Scientist: The target is a bacterial helix-turn-helix domain protein: MPVIDVKATGNNIKNIIRSKGFKISDVQARCGFNTPQAIFKWMRGDAVPTIDNLIILADMFDTPIDKIIIVTRI

The starting minibinder is: SSSFDIDEFAKKVAKKFKKRGSRFGEVFIALFRSQGYNNLAELFEKGKKDKKARKEFFEELFKLAKKINPKNPEAALYLLALGFLAFKSLSS

The two are predicted to dock like this:
């Protein structure tokens, strides 16, 4: 059964932001957030992006959802 | 809807994600469960053989797509395309 590895997903999001040269403010603006708090939660592995935001990230990062979200099988 | 060409859109999505579409369904369901959309995940599973559940799945999926449409119409279309591809056996 595939489950999301929240820590690995958060680390992956952080790595993509860095490697693609984005700032946190770029992601915040694209998602329409008033604060960067949700983005920090994602990067820490405290939350997975909601599906609506994840689709925005996939478009922004030019990266498929299945390469942003890390799943493991149990 | 009559204004939406499922076949043409499905081709665009498949072409865009050809190299990695094989695990899409598993990631899609894991996302629904992780987001508290357990109803969407359950409707997807039931919708494989229950037409009522399938209709409810698309109703809920369209609500989510409308939520993101004002910010990123392409992402909204992407979500709808993913839902249609997940129920490819529904094309008739």
């Amino acid at each position: 059964m595939p489950v999301i590895d929240v820590k690995a997903t958060g680390n992956n999001i952080k790595n993509i932001i860095r490697s693609k040269g984005f700032k946190i403010s770029d992601v915040q603006a694209r998602c329409g957030f008033n604060t960067p708090q949700a983005i920090f939660k994602w990067m820490r592995g405290d939350a997975v992006p909601t599906i609506d935001n994840l689709i925005i990230l996939a478009d922004m990062f030019d990266t498929p959802i299945d390469k942003i979200i890390i799943v493991t099988r149990i | 809807s009559s204004s939406f060409d499922i076949d043409e859109f499905a081709k665009k999505v498949a072409k865009k994600f050809k190299k990695r579409g094989s695990r899409f369904g598993e990631v899609f369901i894991a996302l629904f469960r992780s987001q508290g959309y357990n109803n969407l995940a359950e409707l997807f599973e039931k919708g494989k053989k229950d037409k009522k559940a399938r209709k409810e799945f698309f109703e809920e999926l369209f609500k989510l797509a409308k939520k993101i449409n004002p910010k990123n119409p392409e992402a909204a279309l992407y979500l709808l395309a993913l839902g249609f591809l997940a129920f490819k056996s529904l094309s008739s």

All structures and outcomes here come from computation, not from experiment.

What does Lys16Gln + Arg20Ser do for the binder?

Colleague: It is predicted to bind more tightly and becomes the incumbent. In helix 1, Lys16 has no steady partner, whereas Gln16 hydrogen-bonds to the backbone of target Ala58. In the following loop, Ser20 replaces a glancing contact with a hydrogen bond to target Asp66. Binder Lys12 also gains a salt bridge to target Asp59. Shorter polar side chains may let this edge settle closer.

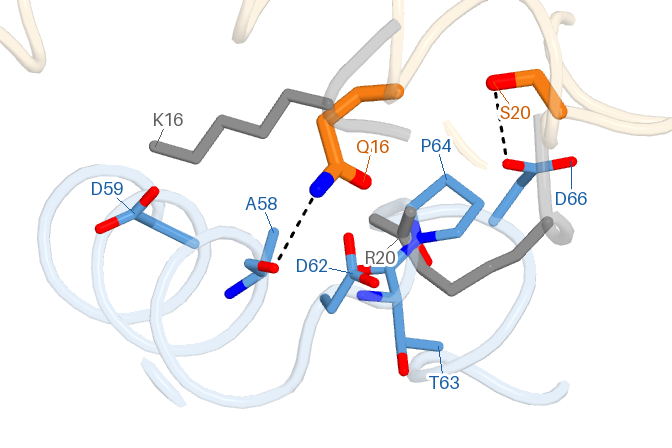
Lys16Gln + Arg20Ser near target Ala58 and Asp66, with the old binder overlaid on the new pose, old side chains gray, new ones orange and target residues blue. These views use one predicted model apiece and draw its polar contacts as dashes; only those that persist from model to model count as bonds in the text.

Scientist: What about Ser20Asn + Phe24Tyr + Gln35Met?

Colleague: That ranks far lower, and no reliable binding pose emerges. In helix 2, Gln35 hydrogen-bonds to the backbone of target Pro49 and Ile51. Methionine lacks the amide for that, a plausible cause, though the other swaps may contribute.

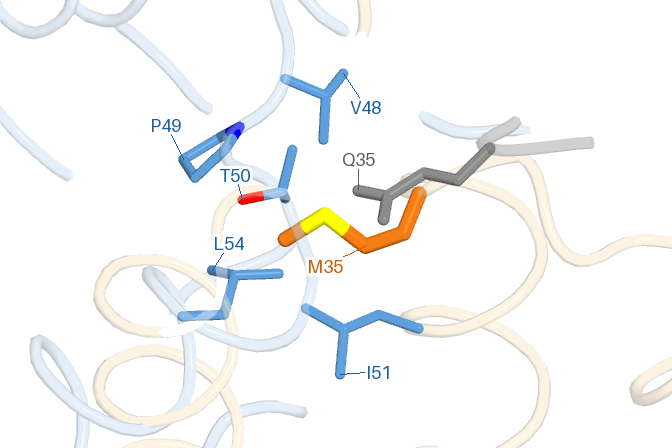
Gln35Met, overlaid on the earlier pose, beside target Pro49, Thr50 and Ile51.

Scientist: And Arg23Lys + Phe24Met?

Colleague: The pair is predicted to stabilize the complex and is kept. Loop position 23 only brushes the target either way. Met24 lies against target Asp66 as phenylalanine does, but adds a backbone hydrogen bond to it. Its flexibility may help the start of helix 2 approach the carboxylate.

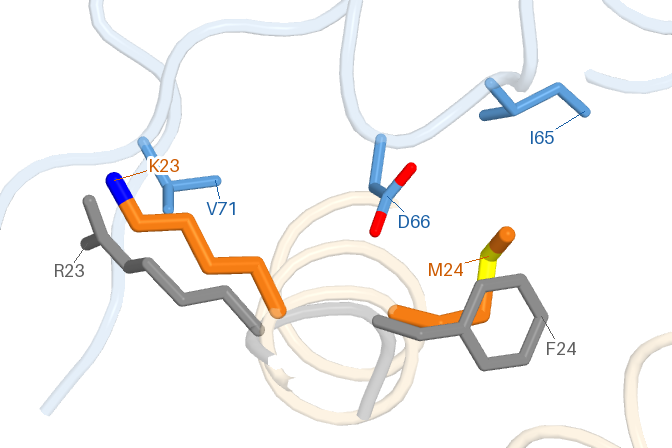
Arg23Lys + Phe24Met near target Ile65, Asp66 and Val71.

Scientist: How does Val27Ile + Tyr78Phe fare?

Colleague: It ranks lower than the incumbent. Val27, in helix 2, touches target Asp66, Ile69 and Val71; isoleucine keeps only Asp66, and binder Met24 loses its hold there. That suggests a site too snug for an extra carbon. Either ring at position 78 meets target Ile55.

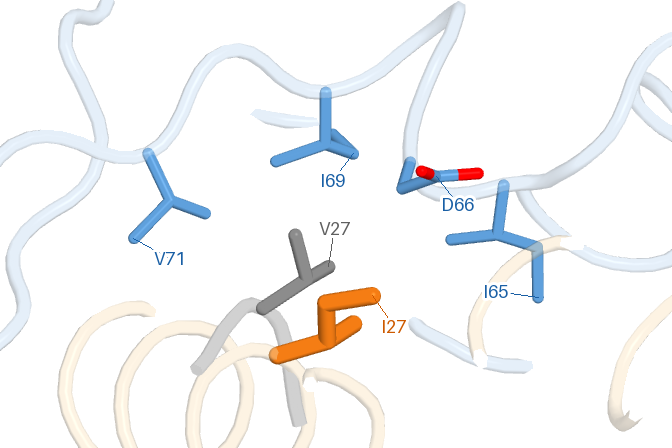
Val27Ile beside target Asp66, Ile69 and Val71.

Scientist: What happens with Gly21Ala + Ile29Val?

Colleague: The variant is predicted to bind more weakly. The shorter Val29 no longer reaches target Pro2, and Ala21 loses glycine's faint contact with target Asp66. The backbone bond from binder Met24 goes too, perhaps because alanine restricts the loop's shape.

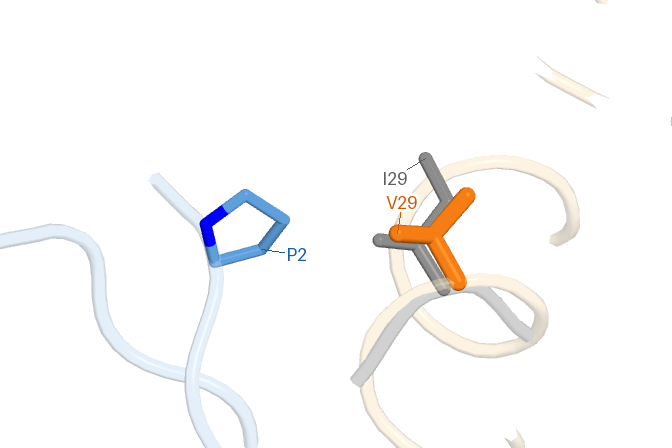
Ile29Val beside target Pro2.

Scientist: And Leu79Val + Leu82Tyr, in helix 5?

Colleague: The ranking is essentially unchanged, so the incumbent stays. Position 79 still grazes target Ile51 and Ile55. Tyr82 rests more fully on target Ile65 than leucine does, but the pair brings no net gain.

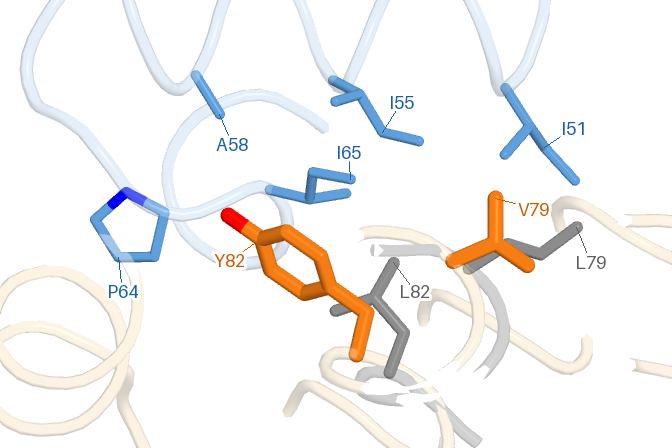
Leu79Val + Leu82Tyr near target Ile51, Ile55 and Ile65.

Scientist: What comes of Phe17Leu + Ser20Gln?

Colleague: It is predicted to destabilize the complex greatly. The incumbent's Ser20 sits against target Pro64, while glutamine only skims Pro64 and Asp66. Neither residue at 17 holds a steady target contact. These small differences hardly explain so large a drop.

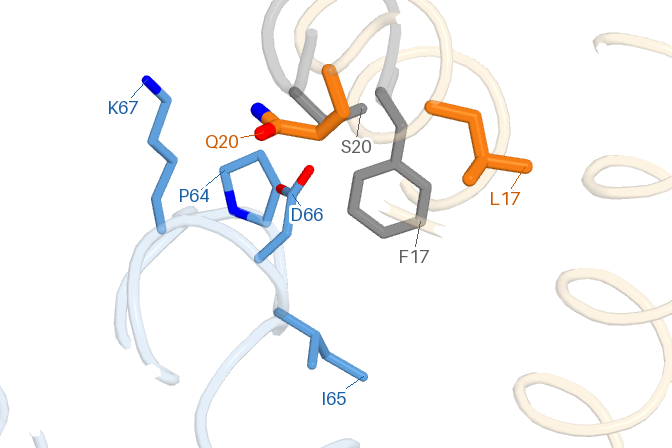
Phe17Leu + Ser20Gln near target Pro64 and Asp66.

Scientist: What about Met24Phe + Arg33Tyr?

Colleague: This trial ranks far lower. Position 33 touches target Met1 either way, but restoring Phe24 removes the backbone hydrogen bond to target Asp66. That agrees with the earlier gain alongside methionine, although neither trial isolates it.

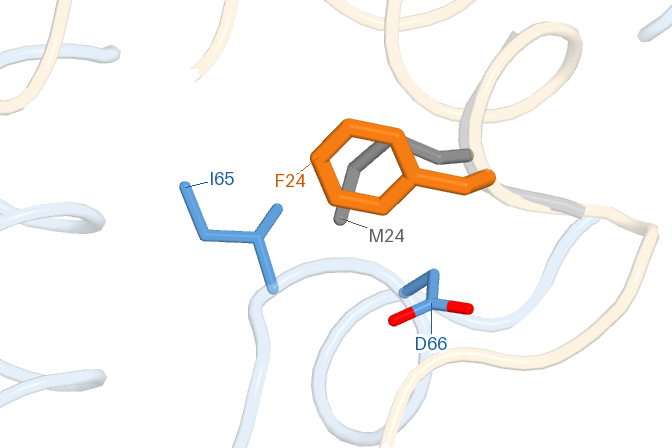
Met24Phe beside target Ile65 and Asp66.

Scientist: And Met24Asn + Leu31Tyr?

Colleague: Weaker binding is predicted. Leu31, in helix 2, nestles among target Ile4, Leu54 and Ile69. Tyrosine leaves Ile69, adds Val48 and Ile51, and hydrogen-bonds to the target backbone at Pro49 and Ile51. However, binder Gln35 loses its bond to Pro49, and Asn24 lacks the backbone bond to target Asp66. The ring may gain contacts at its neighbors' expense.

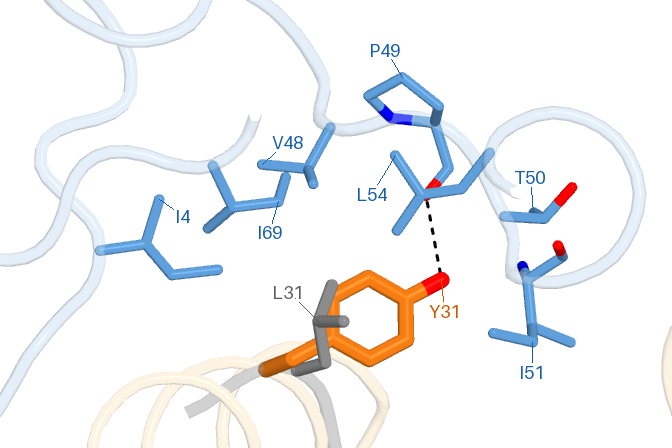
Leu31Tyr among target Ile4, Pro49, Ile51, Leu54 and Ile69.

Scientist: How does Leu64Glu + Ala75Ser do?

Colleague: It ranks lower. Ala75, in helix 5, rests on target Ile55, and Leu64, in helix 4, brushes target Ile51. Both contacts disappear, probably because polar replacements suit these oily side chains poorly.

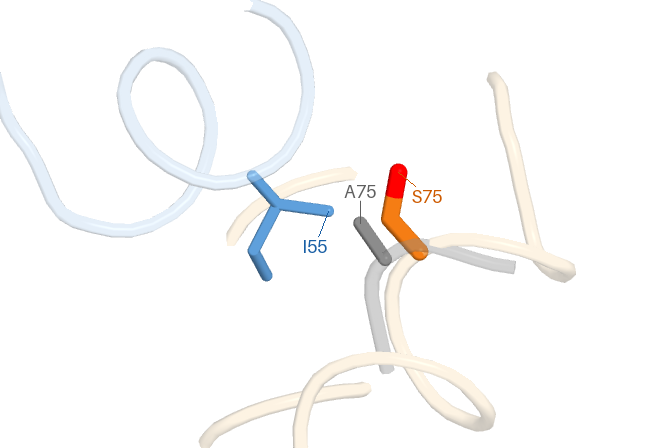
Ala75Ser beside target Ile55.

Scientist: What does Ser20Thr + Arg33Gly give?

Colleague: A far lower rank, with no dependable placement of the binder. Threonine's branch might crowd the spot where serine meets target Pro64. Glycine removes the side chain lying on target Met1 and may loosen helix 2.

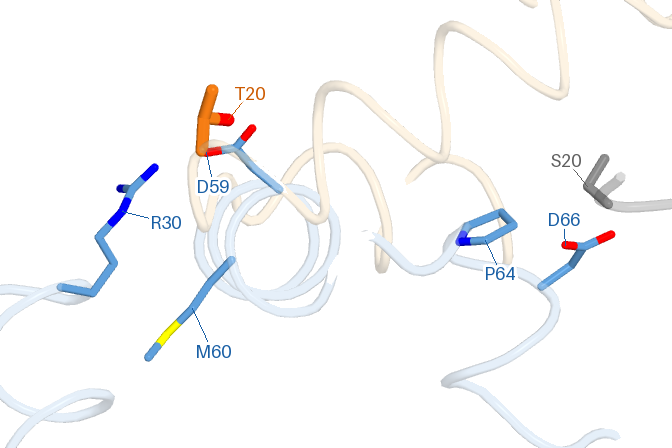
Ser20Thr, overlaid on the earlier pose, near target Pro64 and Asp66.

Scientist: And Leu31Glu + Tyr78Met?

Colleague: That is predicted to bind much more weakly, and its pose is uncertain. Glutamate would bury a charge among target Ile4, Leu54 and Ile69, which is probably costly. Removing the ring that covers target Ile55 may also matter.

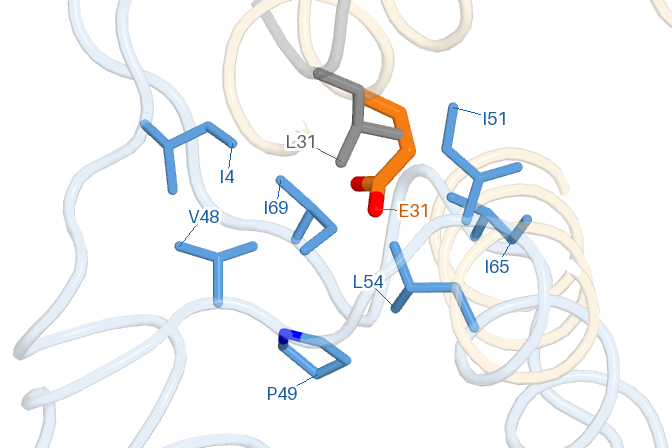
Leu31Glu, overlaid on the earlier pose, among target Ile4, Leu54 and Ile69.

Scientist: What about Ser20Lys + Arg33Ile + Tyr78Ala?

Colleague: Together they are predicted to destabilize the complex. Lys20 loses serine's contact with target Pro64, while Ile33 and Ala78 still touch target Met1 and Ile55, respectively. Binder Phe4 and Phe9 now reach Ile55 too, possibly filling space the tyrosine leaves.

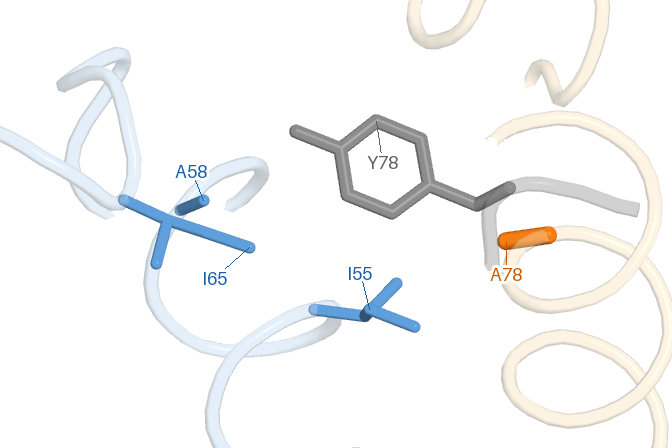
Tyr78Ala near target Ile55, Ala58 and Ile65.

Scientist: How does Ser22Gly + Glu26Asp + Ser92Gln fare?

Colleague: It ranks higher, and all three swaps carry forward. Ser22 has no lasting contact, but Gly22 and its neighbor Lys23 both make backbone hydrogen bonds to target Asp66. Glycine may let the loop curl around the carboxylate. Asp26 preserves glutamate's contact with target Pro2 and salt bridge to target Arg73, and position 92 stays off the interface.

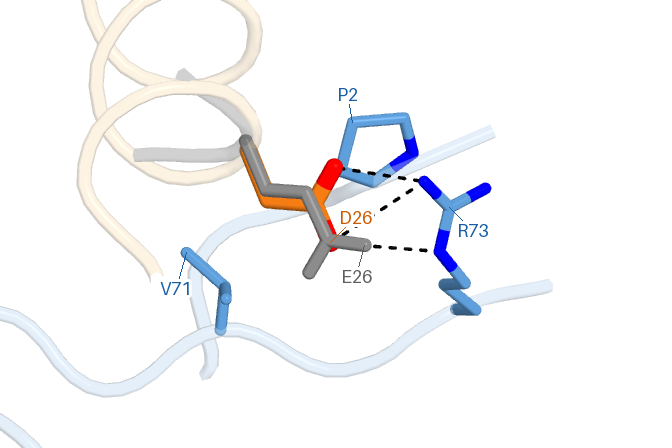
Glu26Asp near target Pro2, Val71 and Arg73.

Scientist: And Ile6Phe + Val27Thr?

Colleague: The prediction is weaker binding. Position 6 has no steady partner either way. Thr27 keeps valine's contacts and adds target Ile65, while binder Leu79 slips off target Ile51. A hydroxyl may be unwelcome in this largely nonpolar site, however well it fits.

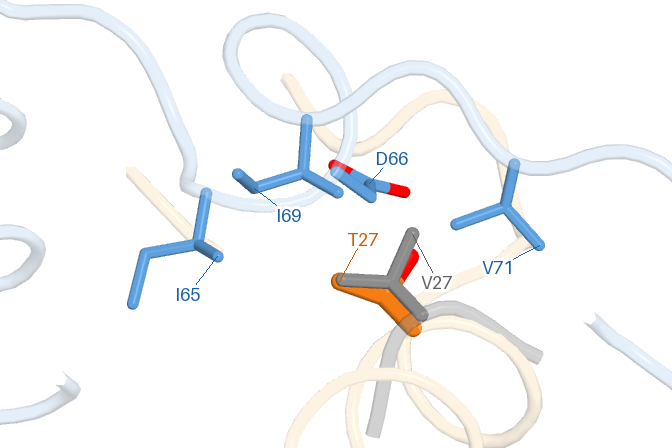
Val27Thr among target Ile65, Asp66, Ile69 and Val71.

Scientist: What happens with Ser89Glu + Leu90Ala?

Colleague: This variant is predicted to bind more tightly and takes over as incumbent. Neither helix 5 position has a steady target contact beforehand, and Glu89 now lies near target Asp66, where like charges should repel. Binder Lys12 gains packing against target Asp59, but the contacts don't clearly explain the improvement.

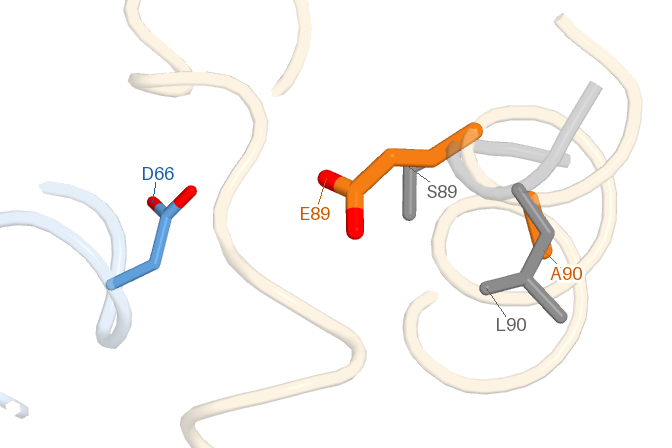
Ser89Glu + Leu90Ala with target Asp66.

Scientist: What about Gln16Tyr + Ala30Leu?

Colleague: It ranks far lower, without a trustworthy pose. Tyrosine removes the amide that bonds to target Ala58, and leucine adds bulk where alanine fits against target Val3 and Ile4. Either could crowd the interface.

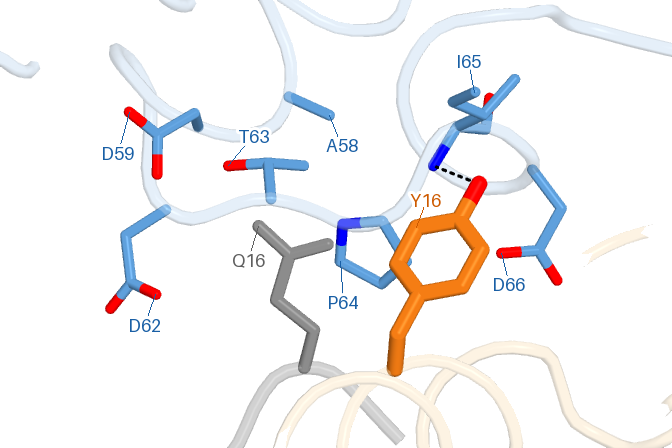
Gln16Tyr near target Ala58, Asp59 and Pro64.

Scientist: And Gln16Lys + Leu77Glu?

Colleague: A less stable complex is predicted. Returning to Lys16 forfeits the hydrogen bond and packing with target Ala58, and binder Lys12 stops packing against target Asp59. Position 77 stays clear of the target. This supports a role for glutamine, though Glu77 could affect the binder's own fold.

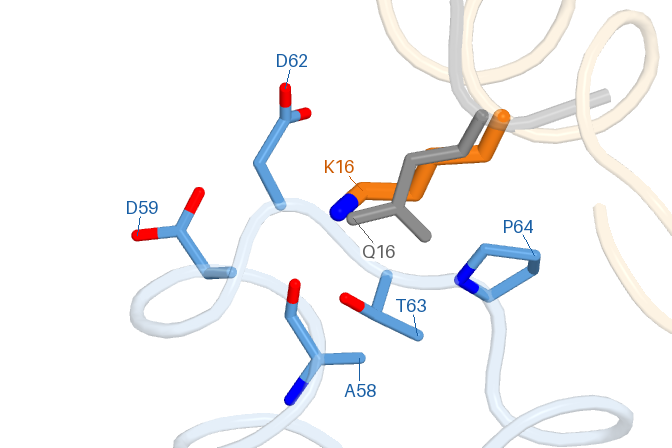
Gln16Lys near target Ala58, Asp59 and Asp62.

Scientist: Which design is best overall?

Colleague: The one carrying Lys16Gln + Arg20Ser + Ser22Gly + Arg23Lys + Phe24Met + Glu26Asp + Ser89Glu + Leu90Ala + Ser92Gln. It ranks far higher than the start, with a confidently predicted interface.

Its sequence is: SSSFDIDEFAKKVAKQFKKSGGKMGDVFIALFRSQGYNNLAELFEKGKKDKKARKEFFEELFKLAKKINPKNPEAALYLLALGFLAFKEASQ

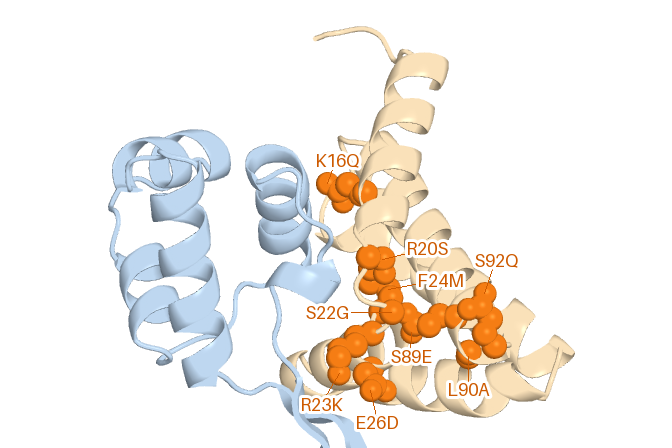
The whole final complex, with the target pale blue, the binder pale orange and side chains that differ from the start as orange spheres.

Scientist: So what does this target want from a binder?

Colleague: The predictions favor a loop that surrounds target Asp66 with hydrogen bonds, from binder Ser20 and the backbone of positions 21 to 24. Glycines at 21 and 22 and methionine at 24 seem to suit that shape. They also favor closely fitted nonpolar side chains: Val27 on target Ile69 and Val71, Ile29 on target Pro2, Ala30 and Leu31 on target Ile4, and Ala75 and the ring of Tyr78 on target Ile55.

Around these, binder Gln16 and Gln35 offer amides to the target backbone, while binder Lys12, Lys15 and Lys19 pair with target Asp59 or Asp62, and an acid at 26 pairs with target Arg73.

Because the swaps come in groups, individual preferences remain inferences. Still, the predictions argue against anything larger than serine at 20, aromatic rings at 24, extra bulk at 27, 30 or 31, and polar groups at 27, 31 or 75.